The target, a bacterial HicB family protein: MGNLLSYKNYNGTVEYSKEDKCFFGKVVGIKSLLSYEGDSVQELEQDFQNVIDEYLADCKERNVEPEQPYKGTFNVRISPELHRNIAVYAIEHGKSLNAAVEEAIGNMVG

The starting binder, a 122-residue nanobody: QVQLQESGGGLVQPGGSLRLSCAASGFTLSDQLMSWVRQAPGEGREWVSDILRLTKKTYYADSVKGRFTIARDNVKNTLYLLMDSLKSDDTAVYYCARGIAGMINSLDLDYWGQGTQVTVSS

Modelled complex:
């Protein structure tokens, strides 16, 4: 995880705009587009936190559950060959498909 | 006291152009995310465009991309919407509005103008 900001279980990117001579970024892992910006790293981080706090307050006011970036559930599309291979692997090792996939992901990024 | 006053609407033929203006008072326009929103007759409000504060990045609804341009004049404290290649579907009341933090493509805006009517008819 290179230079991601973190606040209240949300992460956001950090980028520099040469044209505007300022920093900017967006929250990752959610459908909503939450953008933030600052003239310094300190201002950028404060704006990132403000955007998240305003987003959460807005959701609460509208009685809507905020989007969570990391629920452990997501949809993927993989080749039929890989689908077969991981499914067969799960059976041969006495695991659910979910468990086999989690093991594979853990080997890659864990 | 925060105020937003739109102007520049009118009747125009399809394919025509208009420039909407929004004069802001009671706050500095460039310190805020600013939006244009429209409401066609009998419809809900539709987000049209945003402009950010520092980066001046602009965002557009798919229905207006390539035809509309949001812009801001910090000296006059005025927001603009330059509309080209107008279609009958663009007929609506257009509102200028002030955003909440960095929430883009949002109708949850904290101050709204009174609106200006744009009518595109053959």

The site centers on the target's strands, which carry Phe24, Lys26 and the run from Ser35 to Gly38. Nearby loops supply Asp20, Leu33 and Asp39, and a largely acidic helical surface adds Glu43, Asp47, Glu54, Tyr55, Asp58 and Arg62. Numbering is sequential along each chain, with no antibody scheme applied. All structures and binding effects here are model predictions, not laboratory findings.

When introduced into the starting binder, Tyr59Val in CDR2 is predicted to improve binding. The start cannot be placed reliably on the target, whereas the mutant settles with Val59 against the target's Phe24. A compact hydrophobic side chain plausibly suits that ring, though there are no dependable Tyr59 contacts to compare. This mutant becomes the working design.

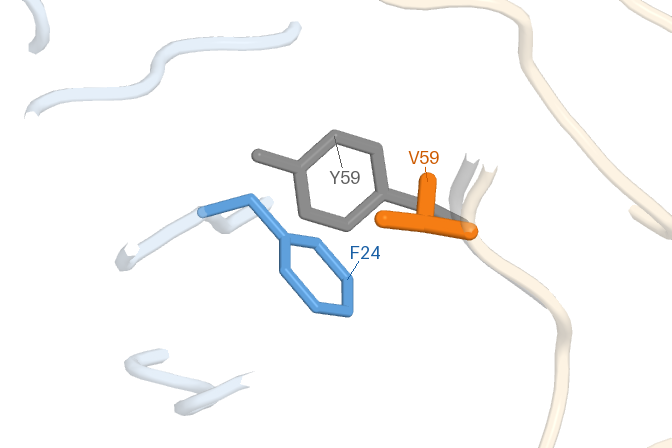
Tyr59Val beside the target's Phe24, with the old side chain in gray, the new one in orange and the target in blue. Each close-up shows one of several predicted models, with close polar atoms joined by dashes; only those that persist from model to model count as bonds in the text.

Against the target, the form with Leu52Ile and Thr55Phe in CDR2 and Ile104Arg in CDR3 is predicted to perform far worse than the working design. Before the edits, Leu52 and Thr55 rest on the target's Glu37, with Thr55 also hydrogen-bonding to it, while Ile104 lies against the target's Leu33 and pairs with its backbone. The mutant has no reliable placement. Losing threonine's hydroxyl or putting a charge beside leucine could each be responsible.

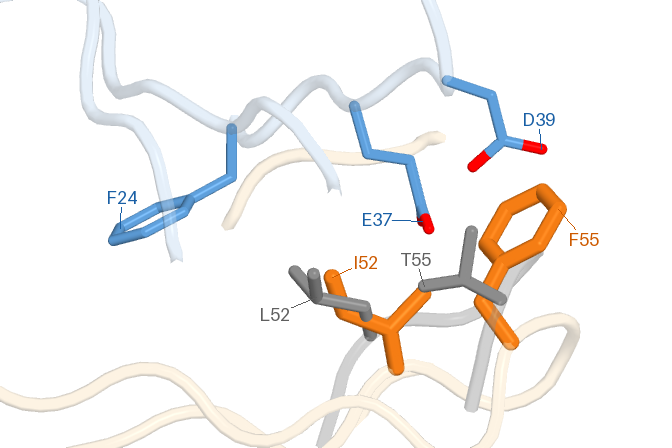
Thr55Phe and Leu52Ile near the target's Phe24, Glu37 and Asp39.

Introduced together, Ser35Lys in CDR1, Asp50Glu in CDR2 and Asn105Ile in CDR3 are a predicted setback for binding. The binder's Ser35 has no lasting contact, but Asp50 forms a salt bridge with the target's Lys26 and a hydrogen bond to the target's Ser35. Asn105 hydrogen-bonds to the target's Asp58, which an isoleucine side chain cannot do. The mutant's position is uncertain, and no single edit can take the blame.

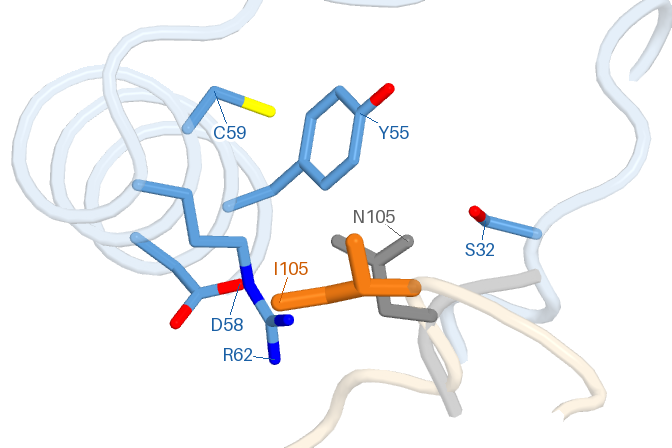
Asn105Ile with the target's Ser32, Tyr55, Asp58 and Arg62.

When added to the working design, Ser35Asp in CDR1 plus Gly102Lys and Leu107Phe in CDR3 sharply impair modelled binding. Gly102 normally bonds backbone to backbone with the target's Ser35, and Leu107 leans on the target's Val64. Such a close approach may leave little room for lysine, but the mutant yields no trustworthy complex in which to check.

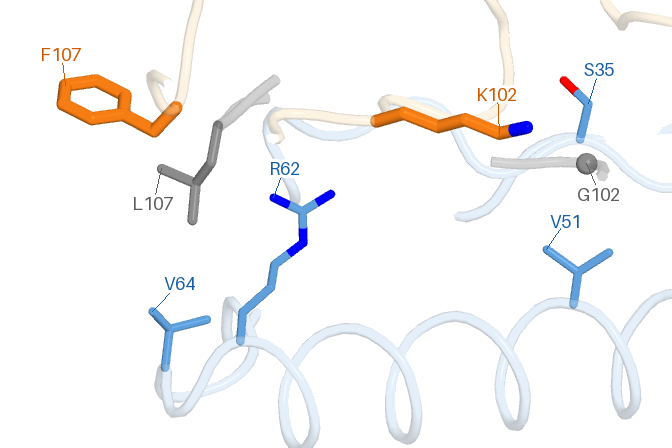
Gly102Lys and Leu107Phe among the target's Ser35, Val51, Arg62 and Val64.

The form carrying Ser35Ile, Leu54Gly and Ser106Phe, one edit in each CDR, is expected to perform far worse than the working design. Leu54 holds the target's Glu37 through packing and a backbone hydrogen bond. Ser106 touches the target's Lys31 and hydrogen-bonds to its Ser32 and Glu67. Glycine may loosen CDR2, and phenylalanine seems ill suited to serine's polar niche, although the mutant's own contacts are unresolved.

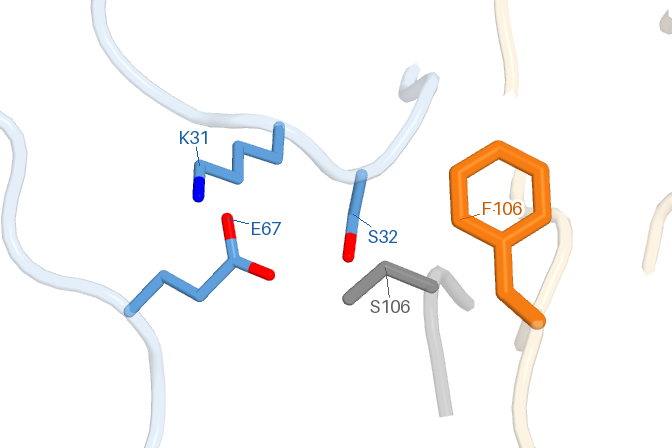
Ser106Phe beside the target's Lys31, Ser32 and Glu67.

Introduced into this binder, Asp50Gln and Lys57Gln in CDR2 with Gly102Val in CDR3 are a step back for predicted binding. Asp50Gln removes the charge that pairs with the target's Lys26. Lys57Gln shortens a residue that lies along the target's Asp20 and Cys22 and bonds to the Asp20 backbone. Valine adds bulk where CDR3 meets the target's Ser35. Any of these could explain why no clear binding mode emerges.

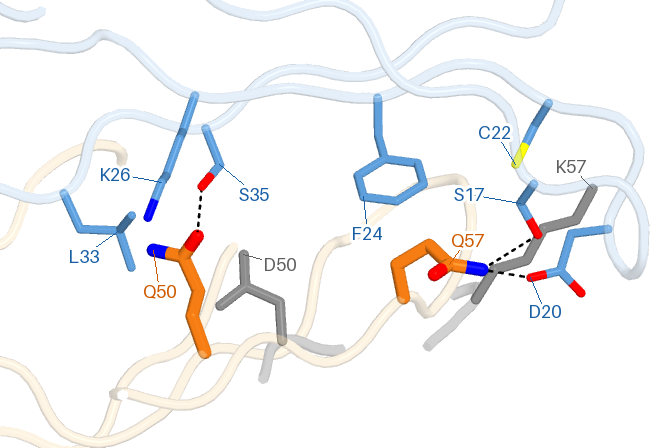
Lys57Gln and Asp50Gln with the target's Asp20, Cys22, Lys26 and Ser35.

When combined, Asp50Glu, Gly102Asn and Ser106Phe are predicted to impair binding. Glutamate keeps the charge facing the target's Lys26 but lengthens its reach. The CDR3 edits enlarge small residues that hydrogen-bond to the target, Gly102 to Ser35 and Ser106 to Ser32 and Glu67. Crowding is a reasonable guess, but the mutant cannot be positioned with confidence.

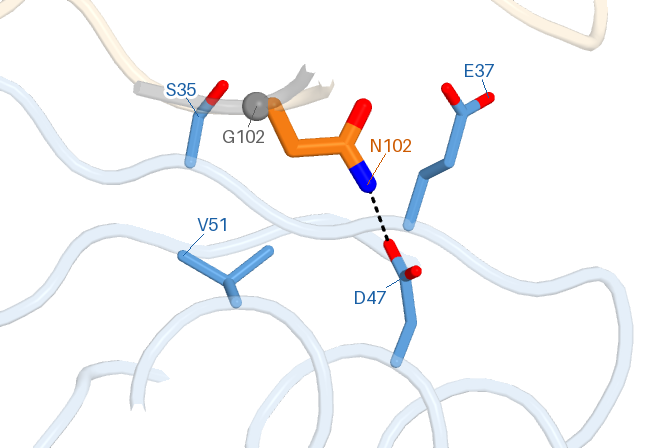
Gly102Asn near the target's Ser35, Glu37, Asp47 and Val51.

Against the target, the Lys57Leu form is computed to perform far worse than the working design. This CDR2 edit alone is enough to leave the complex ill defined. Leucine can imitate the greasy stem that lysine lays on the target's Asp20 and Cys22, but it cannot donate the hydrogen bond to the Asp20 backbone. Lysine's reach and charged tip therefore appear to matter.

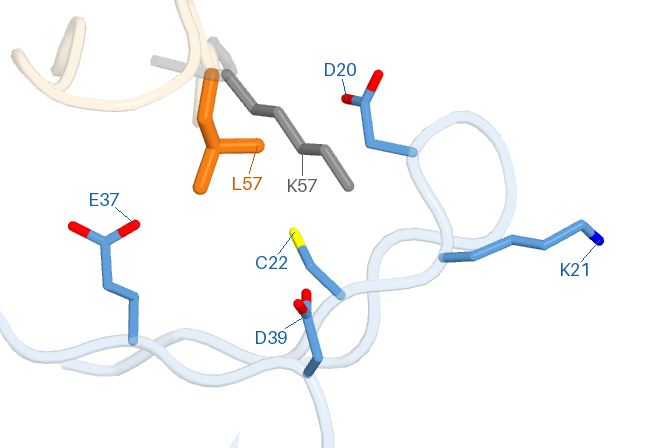
Lys57Leu with the target's Asp20, Cys22, Glu37 and Asp39.

Introduced as a set, Thr55Gly, Lys57Ile and Asn105Glu are a large predicted setback. Each replaces a hydrogen-bonding side chain, whose partners on the target are Glu37, Asp20 and Asp58 respectively. Glutamate would also bring a negative charge toward Asp58, though no dependable structure shows this. The working design still carries only Tyr59Val.

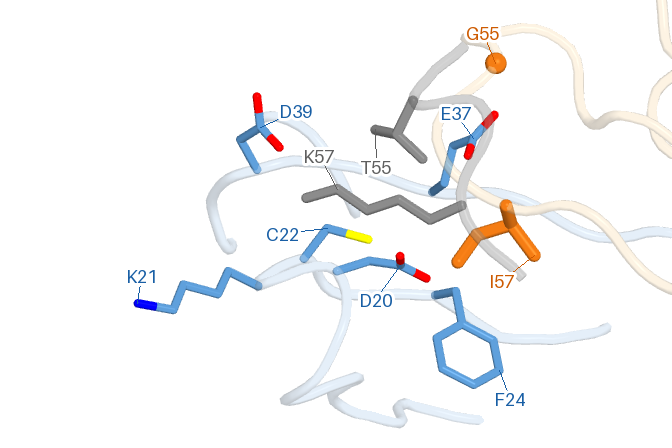
Lys57Ile and Thr55Gly near the target's Asp20, Cys22, Phe24 and Glu37.

When introduced into this binder, Gln32Tyr in CDR1, Val59Tyr in CDR2 and Asn105Gln in CDR3 greatly improve predicted binding. The nanobody shifts on the target. Where Val59 touched the target's Phe24, the restored Tyr59 lies against its Lys26 and Ser35 and hydrogen-bonds to the serine. Position 105 trades a hydrogen bond to the target's Asp58 for packing against its Leu33. Position 32 makes no persistent contact in either form.

Elsewhere, Leu52 gains contact with the target's Ser35 and Tyr36, and Arg53 gains a salt bridge to its Glu54. The binder's Trp47 and Asp50 let go of the target's Lys26, and Asp50 also releases the target's Ser35. Since removing Tyr59 helped earlier, its value may depend on its surroundings, or the other edits may carry the gain. All three go forward in the new working design.

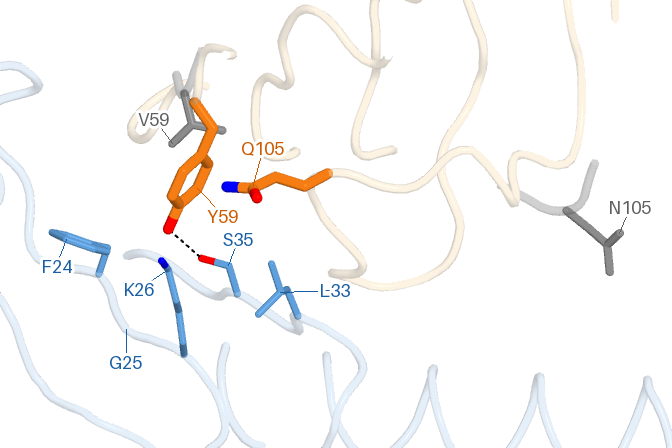
Val59Tyr and Asn105Gln with the target's Phe24, Lys26, Leu33 and Ser35.

Against the target, the Leu52Arg form is predicted to perform far worse than this working design. Leu52, in CDR2, lies across the target's Ser35, Tyr36 and Glu37, and with arginine there the binder finds no convincing fit. A positive charge might look attractive beside Glu37, but this spot seems to need snug packing against the strand, which a long, charged side chain would disturb.

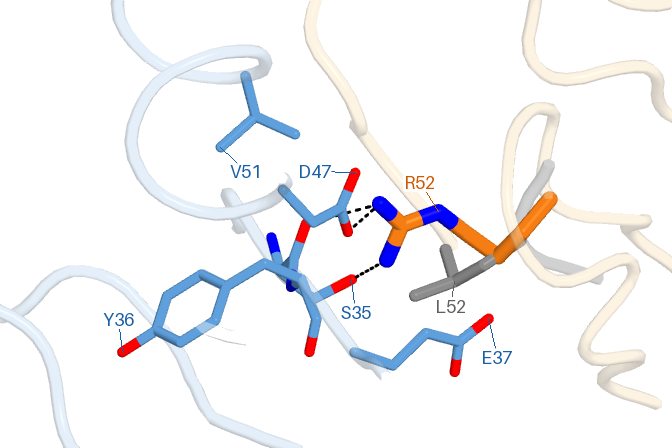
Leu52Arg beside the target's Ser35, Tyr36 and Glu37.

Introduced alone, Gln105Ile in CDR3 is a major setback for modelled binding. Gln105 rests against the target's Leu33, so a hydrophobic replacement might seem natural, yet the mutant has no well-defined placement. The contacts do not explain this. Isoleucine's branching near the backbone may disturb the loop, or glutamine's polar end may be useful.

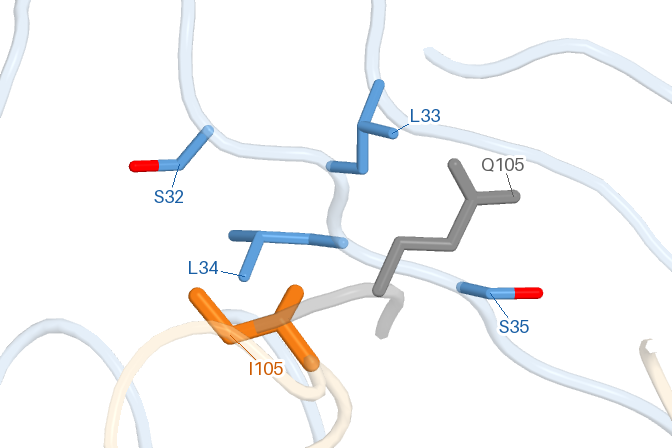
Gln105Ile along the target's Ser32, Leu33, Leu34 and Ser35.

When made together, Leu54Lys, Lys57Leu and Gln105Phe are expected to impair binding severely. In the working design, Leu54 touches the target's Glu37 and Glu43, and Gln105 its Leu33. Lys57 now stretches over the target's Ser17, Cys22 and Phe24 and forms a salt bridge with its Asp20. The mutant's contacts are unclear. Losing that bridge would fit the earlier Lys57Leu result, but the other edits may contribute.

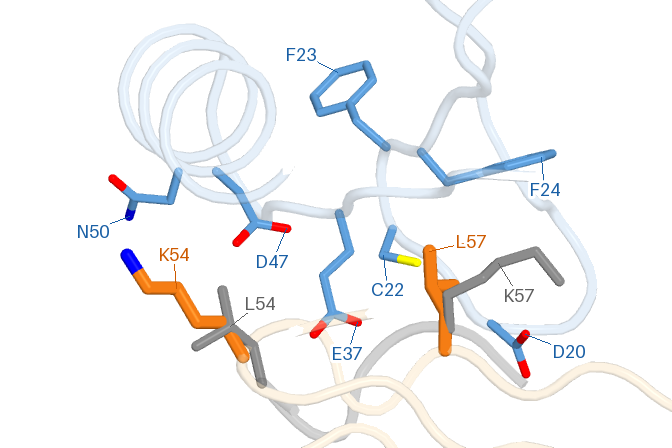
Leu54Lys and Lys57Leu near the target's Asp20, Phe24, Glu37 and Asp47.

The form with Leu52Gly and Leu54Lys in CDR2 and Asp108Asn in CDR3 is computed to perform far worse than the working design. Gly52 only grazes the target's Glu37, where leucine covered Ser35 through Glu37. Lys54 keeps no steady partner despite the acids nearby, and neutral Asn108 gives up the salt bridge to the target's Arg62. Tyr59 loses its packing on the target's Lys26 and Ser35, and Lys56 leaves the target's Gly38. Ile104 picks up contact with Lys26, apparently too little to compensate.

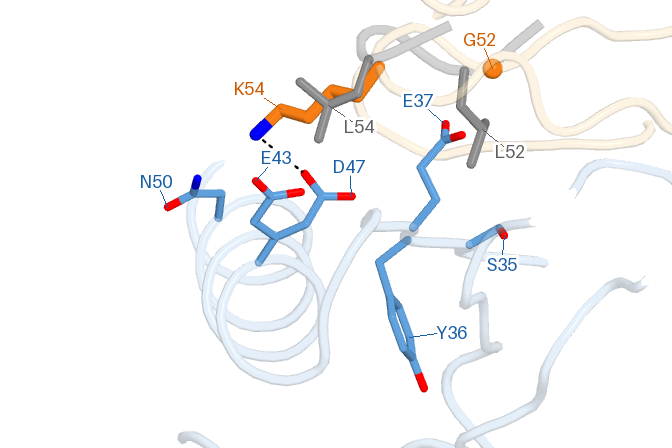
Leu54Lys and Leu52Gly with the target's Ser35, Tyr36, Glu37 and Glu43.

Introduced into this binder, Leu54Phe in CDR2 with Ala101Ser and Asp108His in CDR3 is a predicted setback. Phe54 keeps hold of the target's Glu37 but loses Glu43. Ser101 exchanges alanine's packing on the target's Glu54 and Tyr55 for a hydrogen bond to Glu54. His108 replaces the salt bridge with hydrogen bonds and packing to the target's Asp58 and Arg62. Meanwhile Arg53 loses its backbone hydrogen bond to Glu37, and Lys56 stops packing against the target's Glu37 and Gly38. The new polar contacts seem not to repay these losses.

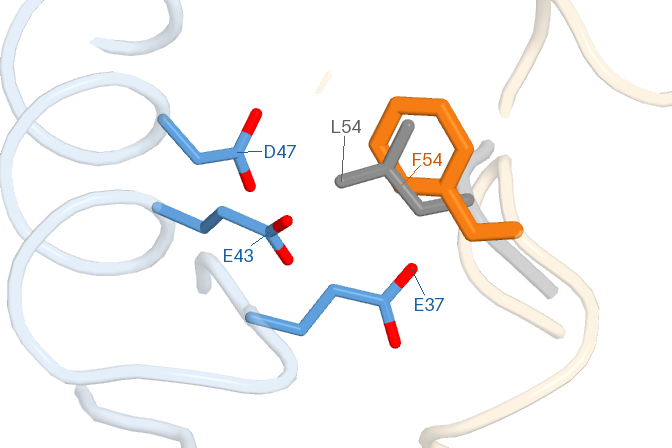
Leu54Phe beside the target's Glu37, Glu43 and Asp47.

When added to the working design, Arg53Lys in CDR2 plus Ile100Val and Ala101Glu in CDR3 strongly impair predicted binding. Arg53 bridges the target's Asp47 and Glu54, which lysine's smaller charged group may struggle to do. Valine trims a side chain that rests on the target's Asp58, and Glu101 would put an acid where alanine meets Glu54 and Tyr55. Without a reliable structure for the mutant, these remain possibilities.

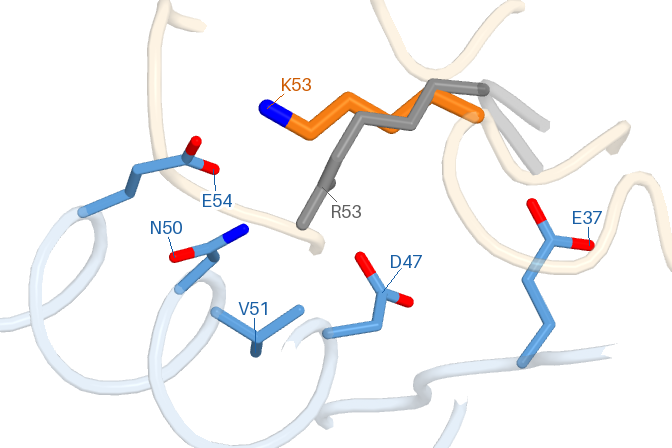
Arg53Lys among the target's Glu37, Asp47, Asn50 and Glu54.

The best design overall is the Gln32Tyr, Val59Tyr and Asn105Gln mutant: QVQLQESGGGLVQPGGSLRLSCAASGFTLSDYLMSWVRQAPGEGREWVSDILRLTKKTYYADSVKGRFTIARDNVKNTLYLLMDSLKSDDTAVYYCARGIAGMIQSLDLDYWGQGTQVTVSS

Because position 59 returns to tyrosine, it differs from the start only by Gln32Tyr and Asn105Gln. Together these give far better predicted binding than the start, though neither is tested alone and the modelled interface is only moderately certain.

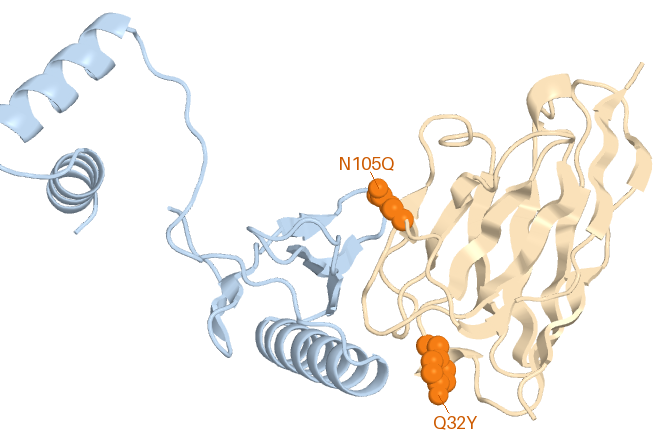
The whole final complex, with the target in pale blue, the binder in pale orange and the side chains that differ from the start as orange spheres.

The predictions favor a binder that grips the target's Leu33 to Glu37 segment through backbone hydrogen bonds. In CDR2, residues 53 to 57 gather around the target's Glu37, while in CDR3, Gly102 and Ile104 pair with its Ser35 and Leu33. Packing surrounds these bonds: leucines at binder positions 52 and 54, Tyr59 on the target's Lys26 and Ser35, and Ala101 and Met103 on its Tyr55. Complementary charges complete the interface, with the binder's Arg53 meeting Asp47 and Glu54, its Lys56 meeting Asp39, its Lys57 meeting Asp20, and its Asp108 meeting Arg62.

Single edits give the firmest guidance, favoring hydrophobic leucine over arginine at 52, long, positive lysine over leucine at 57, and flexible glutamine over isoleucine at 105. Combined edits suggest, less certainly, avoiding bulk at 102 and 106, glycine in the contacting part of CDR2, and acids facing the target's Glu54 or Asp58.